# Shaping a minibinder against TsaB

Let's begin with the surface our binder covers: a largely helical face where exposed hydrophobic side chains lie among polar and charged ones. It belongs to TsaB from Bombilactobacillus, the dimerization subunit of the tRNA threonylcarbamoyltransferase complex.

Here is the target: MKLLAIDTSNAPLIVAAAQNKQILAQTNDTNQKAHSTNLMPAIDQVTKKAGWQPQDIDRVVVAQGPGSFTGVRIAVTVAKMLAWTLDKELVGVSSLAALARNVHDTTGLIVPLFDARHQNVFAGVYQNNQEQLVSQLIDQHIALESLLSYLQKQTQPIYFLGTGAQNYHELITATLGSQAIILNEVAPQASSLVELGLNQQPVLDLDAFSPTYLRQTQAEMVWAQAHPHSQSTNYVEDV

And here is the 69-residue starting binder: DDEEAKEFLIKAAKKDGKKFREAIKKFASKLSLFEIVYILLKVFESNPDFFSGILTDDDIKILKKMLEN

The predicted pose of the binder on its target:
């Protein structure tokens, strides 16, 4: 299966052409910004480097969020258009799941964190089960302290990655001690996108497919009303 | 020829989206993905309803910005 994978939910522009799990070509520049100007040239270059004609693509894979509001919208729009025009499959993957998939060879918990400011995060809790990434806590906008309280009840090692792990490193380690293993990665690897894209079901209705925008929970909204100077954002800041 | 394929695809798209996608299958080996996106946006300029049910007006604005640079 030939996959074109796209992620613009974080600062790096990630485009990959893969045959099954094998990456044939990908972007290699973590300094690419201005996703709106660079995405289509990157797709064109990656597909040409893979030796592909447009009809060789079997499936388009896109990180659908959470993430950069503008970045995710750009990638989703391009992915929908390509899949429709070429009459090919579209798979949307969680941007948090894609980041979590970077972590292999552990039975511990994997917690991707995007910084939502004011000690709030976009997060999920994941675990590897027989080479499948399984959600243990759904992707959500949550106060970091609430997430850490949930995690304190667990006994496994807990792997943290993403901008939230970098920005809130001290709070995480102060709360969880040696149970917390903080990784430096802040964006998914191209292989992570490809693996998730191979294993997820195609979108049945392109019309309904849209970016994932996570919202505060009811409890967070009540808390924010009582503490107006501590409000978070509902999206990752644009890059 | 590259220009000949582009003109054929624009004409096919003015008929309907199904015929356009069938024409893409015939000419895809002659065009890059960038050129296909460019043709789609030209089709949208002459037939704004072409993408009804697939892309929103805001999606089209995003695509136009990508190709202007």
């Amino acid at each position: 299966m030939k996959l074109l994978a796209i992620d613009t939910s974080n600062a790096p522009l990630i485009v990959a052409a893969a045959q099954n799990k094998q990456i044939l070509a990908q972007t290699n520049d973590t300094n690419q910004k201005a996703h709106s100007t660079n995405l289509m040239p990157a797709i064109d270059q990656v597909t040409k480097k893979a030796g592909w004609q447009p009809q060789d693509i079997d499936r388009v894979v896109v990180a659908q969020g959470p993430g950069s509001f503008t970045g995710v919208r750009i990638a989703v729009t391009v992915a929908k258009m390509l899949a429709w025009t070429l009459d090919k499959e579209l798979v949307g993957v969680s941007s948090l799941a894609a980041l979590a998939r970077n972590v292999h060879d552990t039975t511990g918990l994997i917690v991707p964190l995007f910084d939502a400011r004011h000690q709030n995060v976009f997060a999920g809790v994941y675990q590897n089960n027989q080479e499948q990434l399984v959600s243990q806590l759904i992707d959500q906008h949550i106060a970091l302290e609430s997430l850490l309280s949930y995690l304190q009840k667990q006994t496994q090692p807990i792997y943290f990655l993403g901008t939230g792990a970098q920005n809130y490193h001290e709070l995480i380690t102060a709360t969880l001690g040696s149970q917390a293993i903080i990784l430096n990665e802040v964006a998914p690897q191209a292989s992570s996108l490809v693996e998730l894209g191979l294993n997820q079901q195609p979108v049945l209705d392109l019309d309904a497919f849209s970016p994932t925008y996570l919202r505060q929970t009811q409890a967070e909204m009540v808390w924010a009303q009582a503490h107006p100077h501590s409000q978070s954002t509902n999206y990752v800041e644009d890059v | 020829d590259d220009e000949e394929a582009k003109e054929f695809l624009i004409k096919a798209a003015k008929k309907d989206g199904k015929k356009f996608r069938e024409a893409i299958k015939k000419f895809a080996s002659k065009l890059s993905l960038f050129e296909i996106v460019y043709i789609l946006l030209k089709v949208f300029e002459s037939n704004p309803d072409f993408f009804s049910g697939i892309l929103t007006d805001d999606d089209i604005k995003i695509l136009k910005k990508m190709l202007e640079n």

Every structure and every change in binding we discuss comes from computer prediction, with nothing measured at the bench. Each step makes one mutation in the reference, the best design so far.

## Tyrosine in place of Phe20

With tyrosine in place of Phe20, in the binder's second helix, predicted binding is improved. Phenylalanine only grazes the target's Thr85, whereas tyrosine rests against both Thr85 and Trp84. The added hydroxyl plausibly suits a spot where an aromatic ring adjoins a polar side chain. This design becomes the reference.

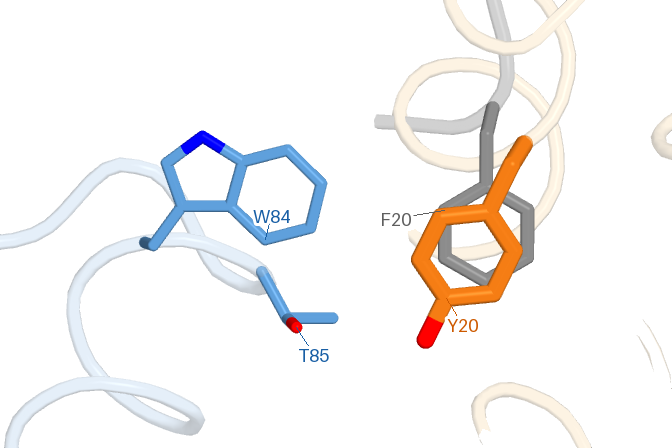
Tyrosine (orange, the new side chain) in place of Phe20 (gray, the old), with the target's Trp84 and Thr85 in blue. Each close-up shows one of several predicted models, with close polar atoms joined by dashes; some don't hold up in repeat predictions, and the text doesn't count them.

## Isoleucine in place of Met66

Isoleucine in place of Met66, in the binder's fifth helix, leaves predicted binding essentially unchanged. Methionine lies against the target's Ser36, Met40, Ile74 and Val78. The shorter, branched isoleucine gives up Val78 but holds the rest, which apparently suffices. We keep methionine.

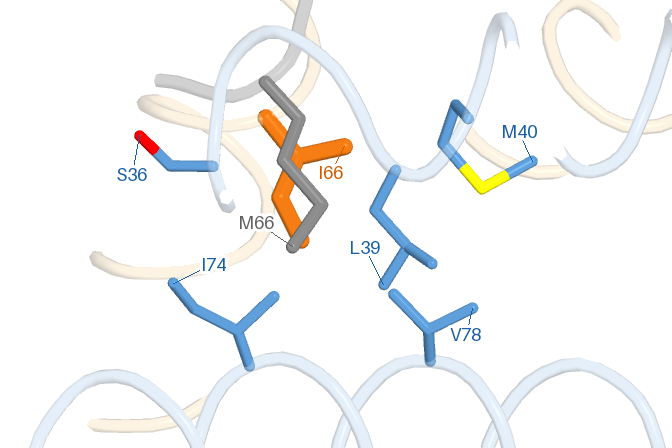
Isoleucine in place of Met66, with the target's Ser36, Leu39, Met40, Ile74 and Val78.

## Tryptophan in place of Phe51

Now we put tryptophan in place of Phe51, in the binder's fourth helix, and predicted binding is reduced. The larger ring still meets the target's Trp84 and also reaches Met81, so the contacts offer no clear explanation. Touching more of the target need not mean fitting it better. Phenylalanine stays.

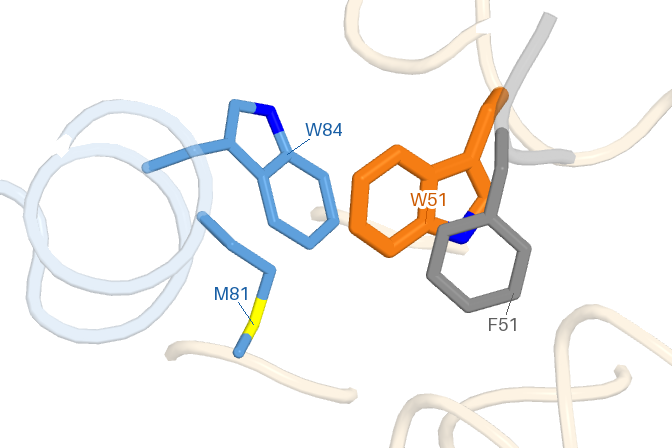
Tryptophan in place of Phe51, beside the target's Met81 and Trp84.

## Tyrosine in place of Phe51

Tyrosine in place of the binder's Phe51 reduces predicted binding too. Either ring leans on the target's Trp84. Perhaps this position has little room for extra bulk or a polar group, which would fit tryptophan as well. The reference stands.

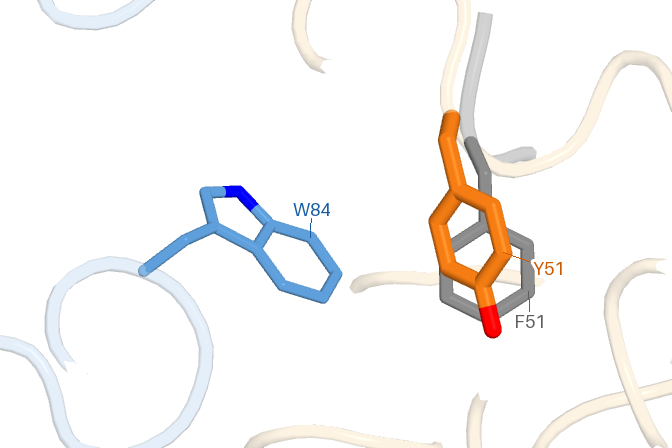
Tyrosine in place of Phe51, beside the target's Trp84.

## Phenylalanine in place of Met66

Predicted binding is reduced with phenylalanine in place of the binder's Met66. The ring retains the target's Ile74 but loses Ser36, Met40 and Val78. Since isoleucine is tolerated, I infer that this patch accommodates an aliphatic chain more easily than a broad, rigid ring. Methionine remains.

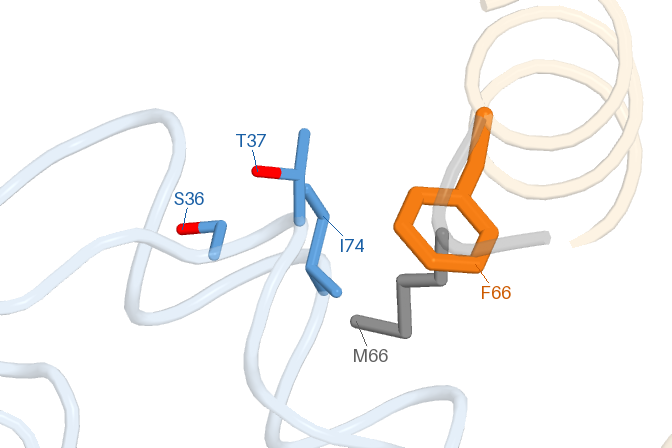
Phenylalanine in place of Met66, with the old binder overlaid on the new pose and the target's Ser36, Thr37 and Ile74 drawn.

## Histidine in place of Gly53

Histidine in place of Gly53, in the binder's fourth helix, improves predicted binding. Glycine hardly reaches the target's Asp207, while histidine lays a polar ring against it. Next door, the binder's Ile54 gains side-chain contact with the target's Lys80 and Leu206. Replacing a flexible glycine may also steady the helix. Our reference now carries Tyr20 and His53.

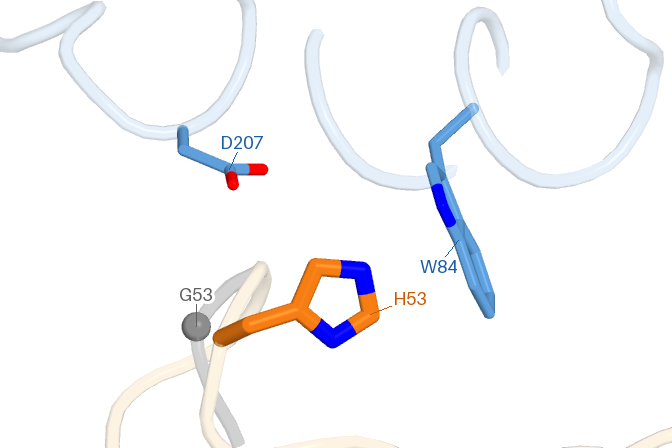
Histidine in place of Gly53, with the target's Trp84 and Asp207.

## Glutamine in place of Ile54

When we try glutamine in place of the binder's neighboring Ile54, predicted binding is reduced. Isoleucine nestles among the target's Lys80, Trp84, Leu206 and Asp207, and its backbone hydrogen-bonds to Lys80. Glutamine sustains none of this, suggesting that a hydrophobic side chain holds this stretch in position. We retain isoleucine.

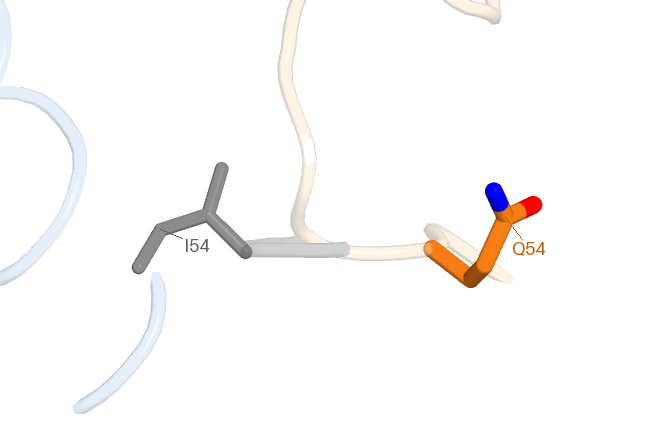
Glutamine in place of Ile54, with the old binder overlaid on the new pose and no target residue near enough to draw.

## Methionine in place of Leu33

In the binder's third helix, methionine in place of Leu33 reduces predicted binding. Leucine touches the target's Ile43 and Pro54, and methionine adds Asp44, Thr47 and Leu82. However, the binder's Phe34 loses the target's Met40 and Pro41, and the binder's Val37 loses the target's Met81. The longer chain may gain its reach at its neighbors' expense, so leucine stays.

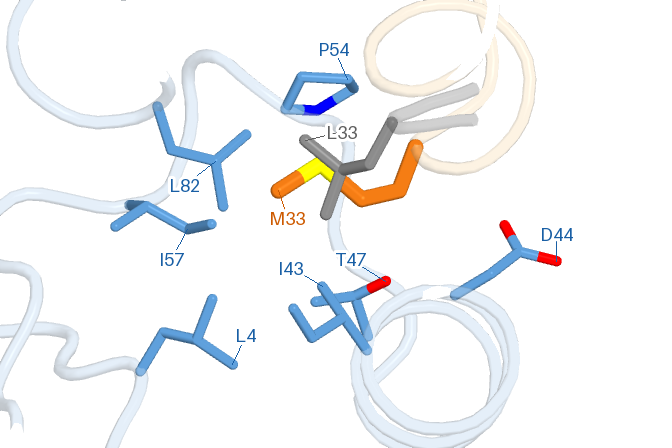
Methionine in place of Leu33, among the target's Leu4, Ile43, Asp44, Thr47, Pro54, Ile57 and Leu82.

## Arginine in place of Leu63

With arginine in place of Leu63, in the binder's fifth helix, predicted binding is sharply reduced. Leucine covers the target's Thr77 and Met81, while arginine finds no lasting partner. A charge is probably costly to accommodate on this mostly nonpolar patch. We discard the mutation.

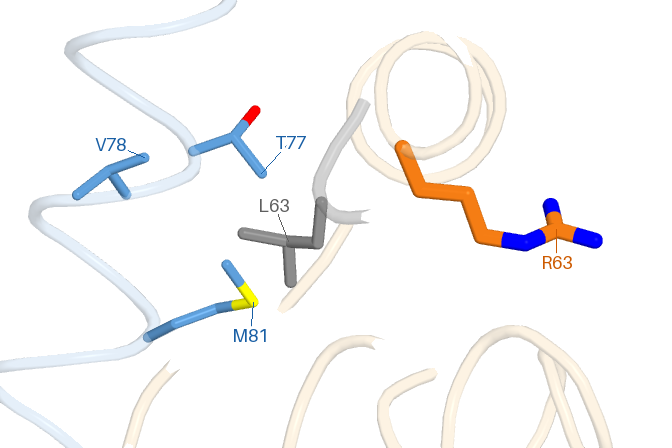
Arginine in place of Leu63, with the target's Thr77, Val78 and Met81.

## Glutamate in place of Asp59

In the same binder helix, glutamate in place of Asp59 gives reduced predicted binding. Aspartate forms a salt bridge with the target's Arg73 and a hydrogen bond with Thr77. Glutamate, longer by a methylene, loses both bonds and pairs with the target's Lys80 instead. The charge is the same, so reach seems to matter. Aspartate is kept.

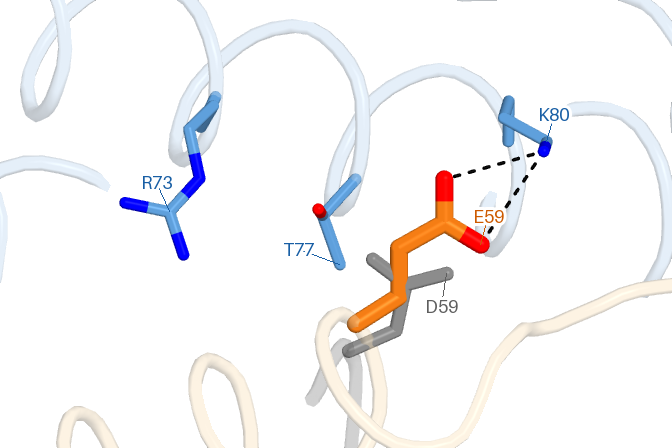
Glutamate in place of Asp59, with the target's Arg73, Thr77 and Lys80.

## Phenylalanine in place of Tyr20

Phenylalanine in place of the binder's Tyr20 reverses our first mutation, and predicted binding is greatly reduced. The ring stays against the target's Trp84 but lets go of Thr85. That points again to the hydroxyl, this time with His53 present in the binder. Tyrosine stays.

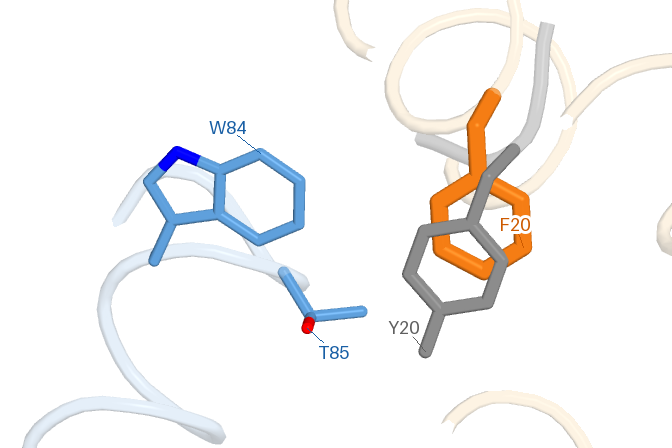
Phenylalanine in place of Tyr20, beside the target's Trp84 and Thr85.

## Leucine in place of Tyr20

Predicted binding is also strongly reduced by leucine in place of the binder's Tyr20. Leucine keeps hold of neither Trp84 nor Thr85 on the target. Hydrophobicity alone seems insufficient here, and the reference keeps its tyrosine.

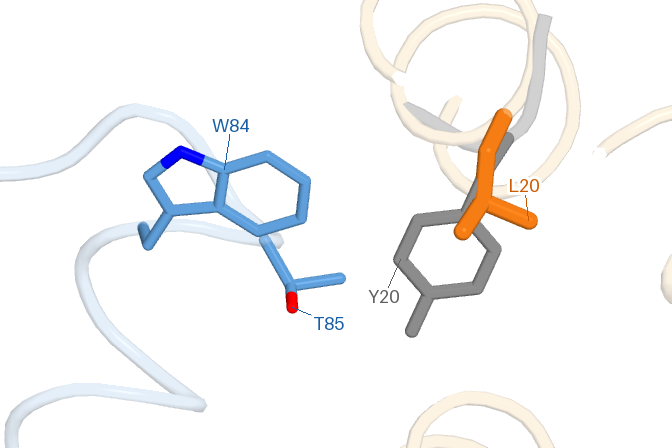
Leucine in place of Tyr20, with the target's Trp84 and Thr85.

## Tyrosine in place of Thr56

Tyrosine in place of Thr56, in the loop before the binder's fifth helix, reduces predicted binding substantially. Threonine hydrogen-bonds to the target's Arg73, whereas tyrosine merely brushes Asp207. That bond also disappears with isoleucine at binder position 66, at no evident cost, so the ring's bulk may be part of the trouble. We keep threonine.

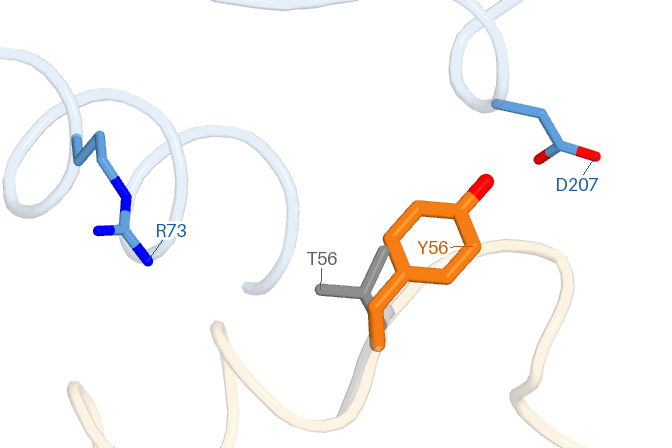
Tyrosine in place of Thr56, with the target's Arg73 and Asp207.

## Glutamine in place of Arg21

Back in the binder's second helix, we put glutamine in place of Arg21, and predicted binding is markedly reduced. Both side chains lie against the target's Trp84 and hydrogen-bond to its backbone. Only arginine makes the salt bridge to the target's Asp87, so the missing charge is the likely cause. Arginine remains.

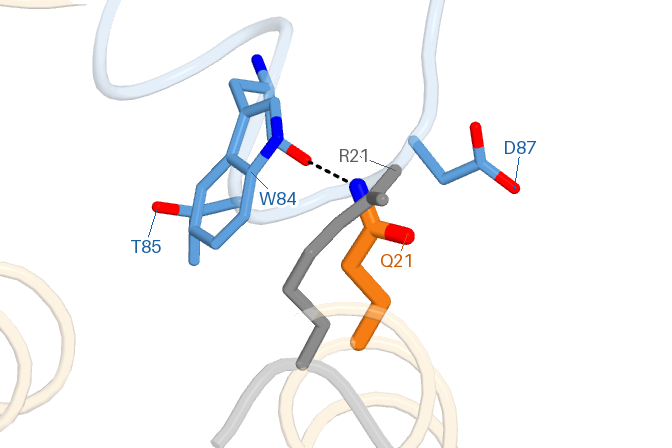
Glutamine in place of Arg21, with the target's Trp84, Thr85 and Asp87.

## Glycine in place of Ala28

Glycine in place of Ala28, in a binder loop, leaves predicted binding reduced. Alanine's methyl group rests on the target's Gln55, while glycine only skims Pro54. Both the lost contact and a looser backbone could contribute. The reference keeps alanine.

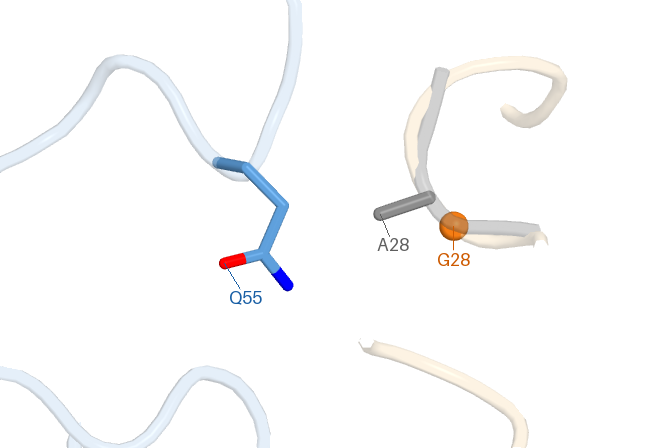
Glycine in place of Ala28, near the target's Gln55.

## Tyrosine in place of Phe51, with His53 present

We revisit tyrosine in place of the binder's Phe51, and predicted binding is now heavily reduced. The ring still meets the target's Trp84, but the binder's Phe50 loses that contact and the binder's Arg21 loses its hydrogen bond to the same tryptophan's backbone. The hydroxyl may disturb how these residues gather there. Phenylalanine stays.

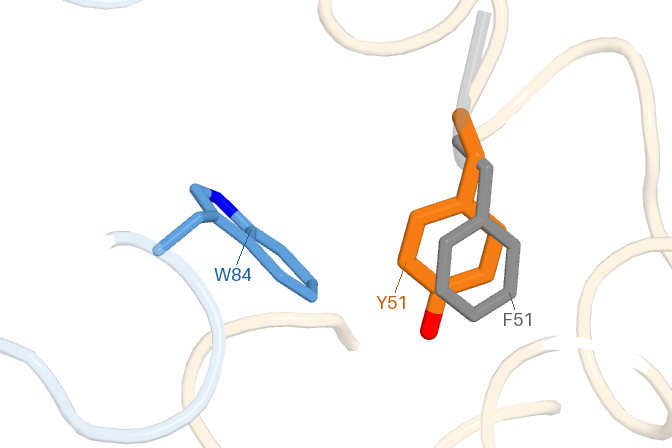
Tyrosine in place of Phe51, next to the target's Trp84.

## Phenylalanine in place of Asn69

With phenylalanine in place of Asn69, at the binder's C-terminus, predicted binding is improved. Asparagine touches the target's Thr37, yet phenylalanine has no consistent target contact. Elsewhere, the binder's Leu33 gains the target's Thr47 and a backbone hydrogen bond to Asp44, but those also appear with mutations that fare worse. The contacts leave this gain unexplained. We carry the mutation forward.

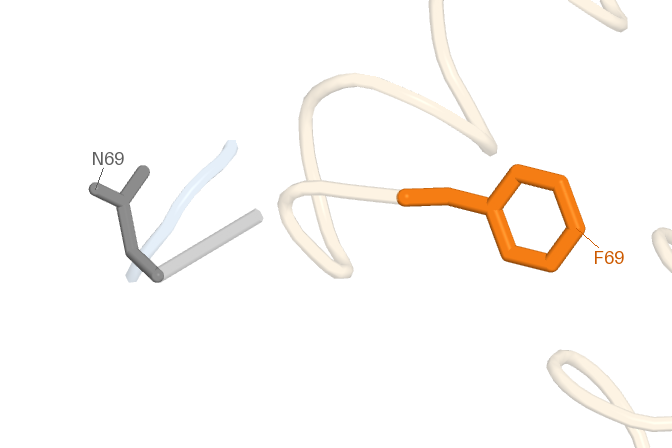
Phenylalanine in place of Asn69, with the old binder overlaid on the new pose and no target residue within drawing range.

## The resulting design

Our best design combines Tyr20, His53 and Phe69. Its predicted binding is greatly improved over the start, and its interface is modelled with confidence. In this model, the binder's Tyr20 also hydrogen-bonds to the target's Thr85.

Here is its sequence: DDEEAKEFLIKAAKKDGKKYREAIKKFASKLSLFEIVYILLKVFESNPDFFSHILTDDDIKILKKMLEF

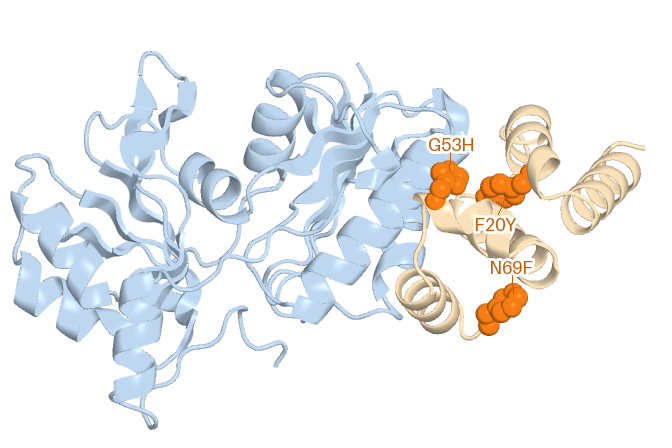
The whole final complex, with the target pale blue, the binder pale orange and side chains that differ from the start as orange spheres.

## What this target wants from a binder

Around the target's Trp84 and Thr85, the predictions favor a binder with tyrosine at 20, phenylalanine at 51 and hydrophobic isoleucine at 54. Over the target's other nonpolar patches, they favor aliphatic binder residues: leucine at 33 and 63, and methionine or isoleucine at 66.

Among polar contacts, they favor the binder's Arg21 opposite the target's Asp87, Asp59 and Thr56 opposite its Arg73, and His53 beside its Asp207. Binder positions 28 and 69 do better with alanine and phenylalanine respectively, the latter for no visible reason.

The predictions argue against a charge at binder position 63, glutamine at 21 or 54, glycine at 28, longer chains at 33 or 59, and added aromatic bulk at 51, 56 or 66. Throughout, they favor a side chain whose size and chemistry match its site over one that simply touches more of the target.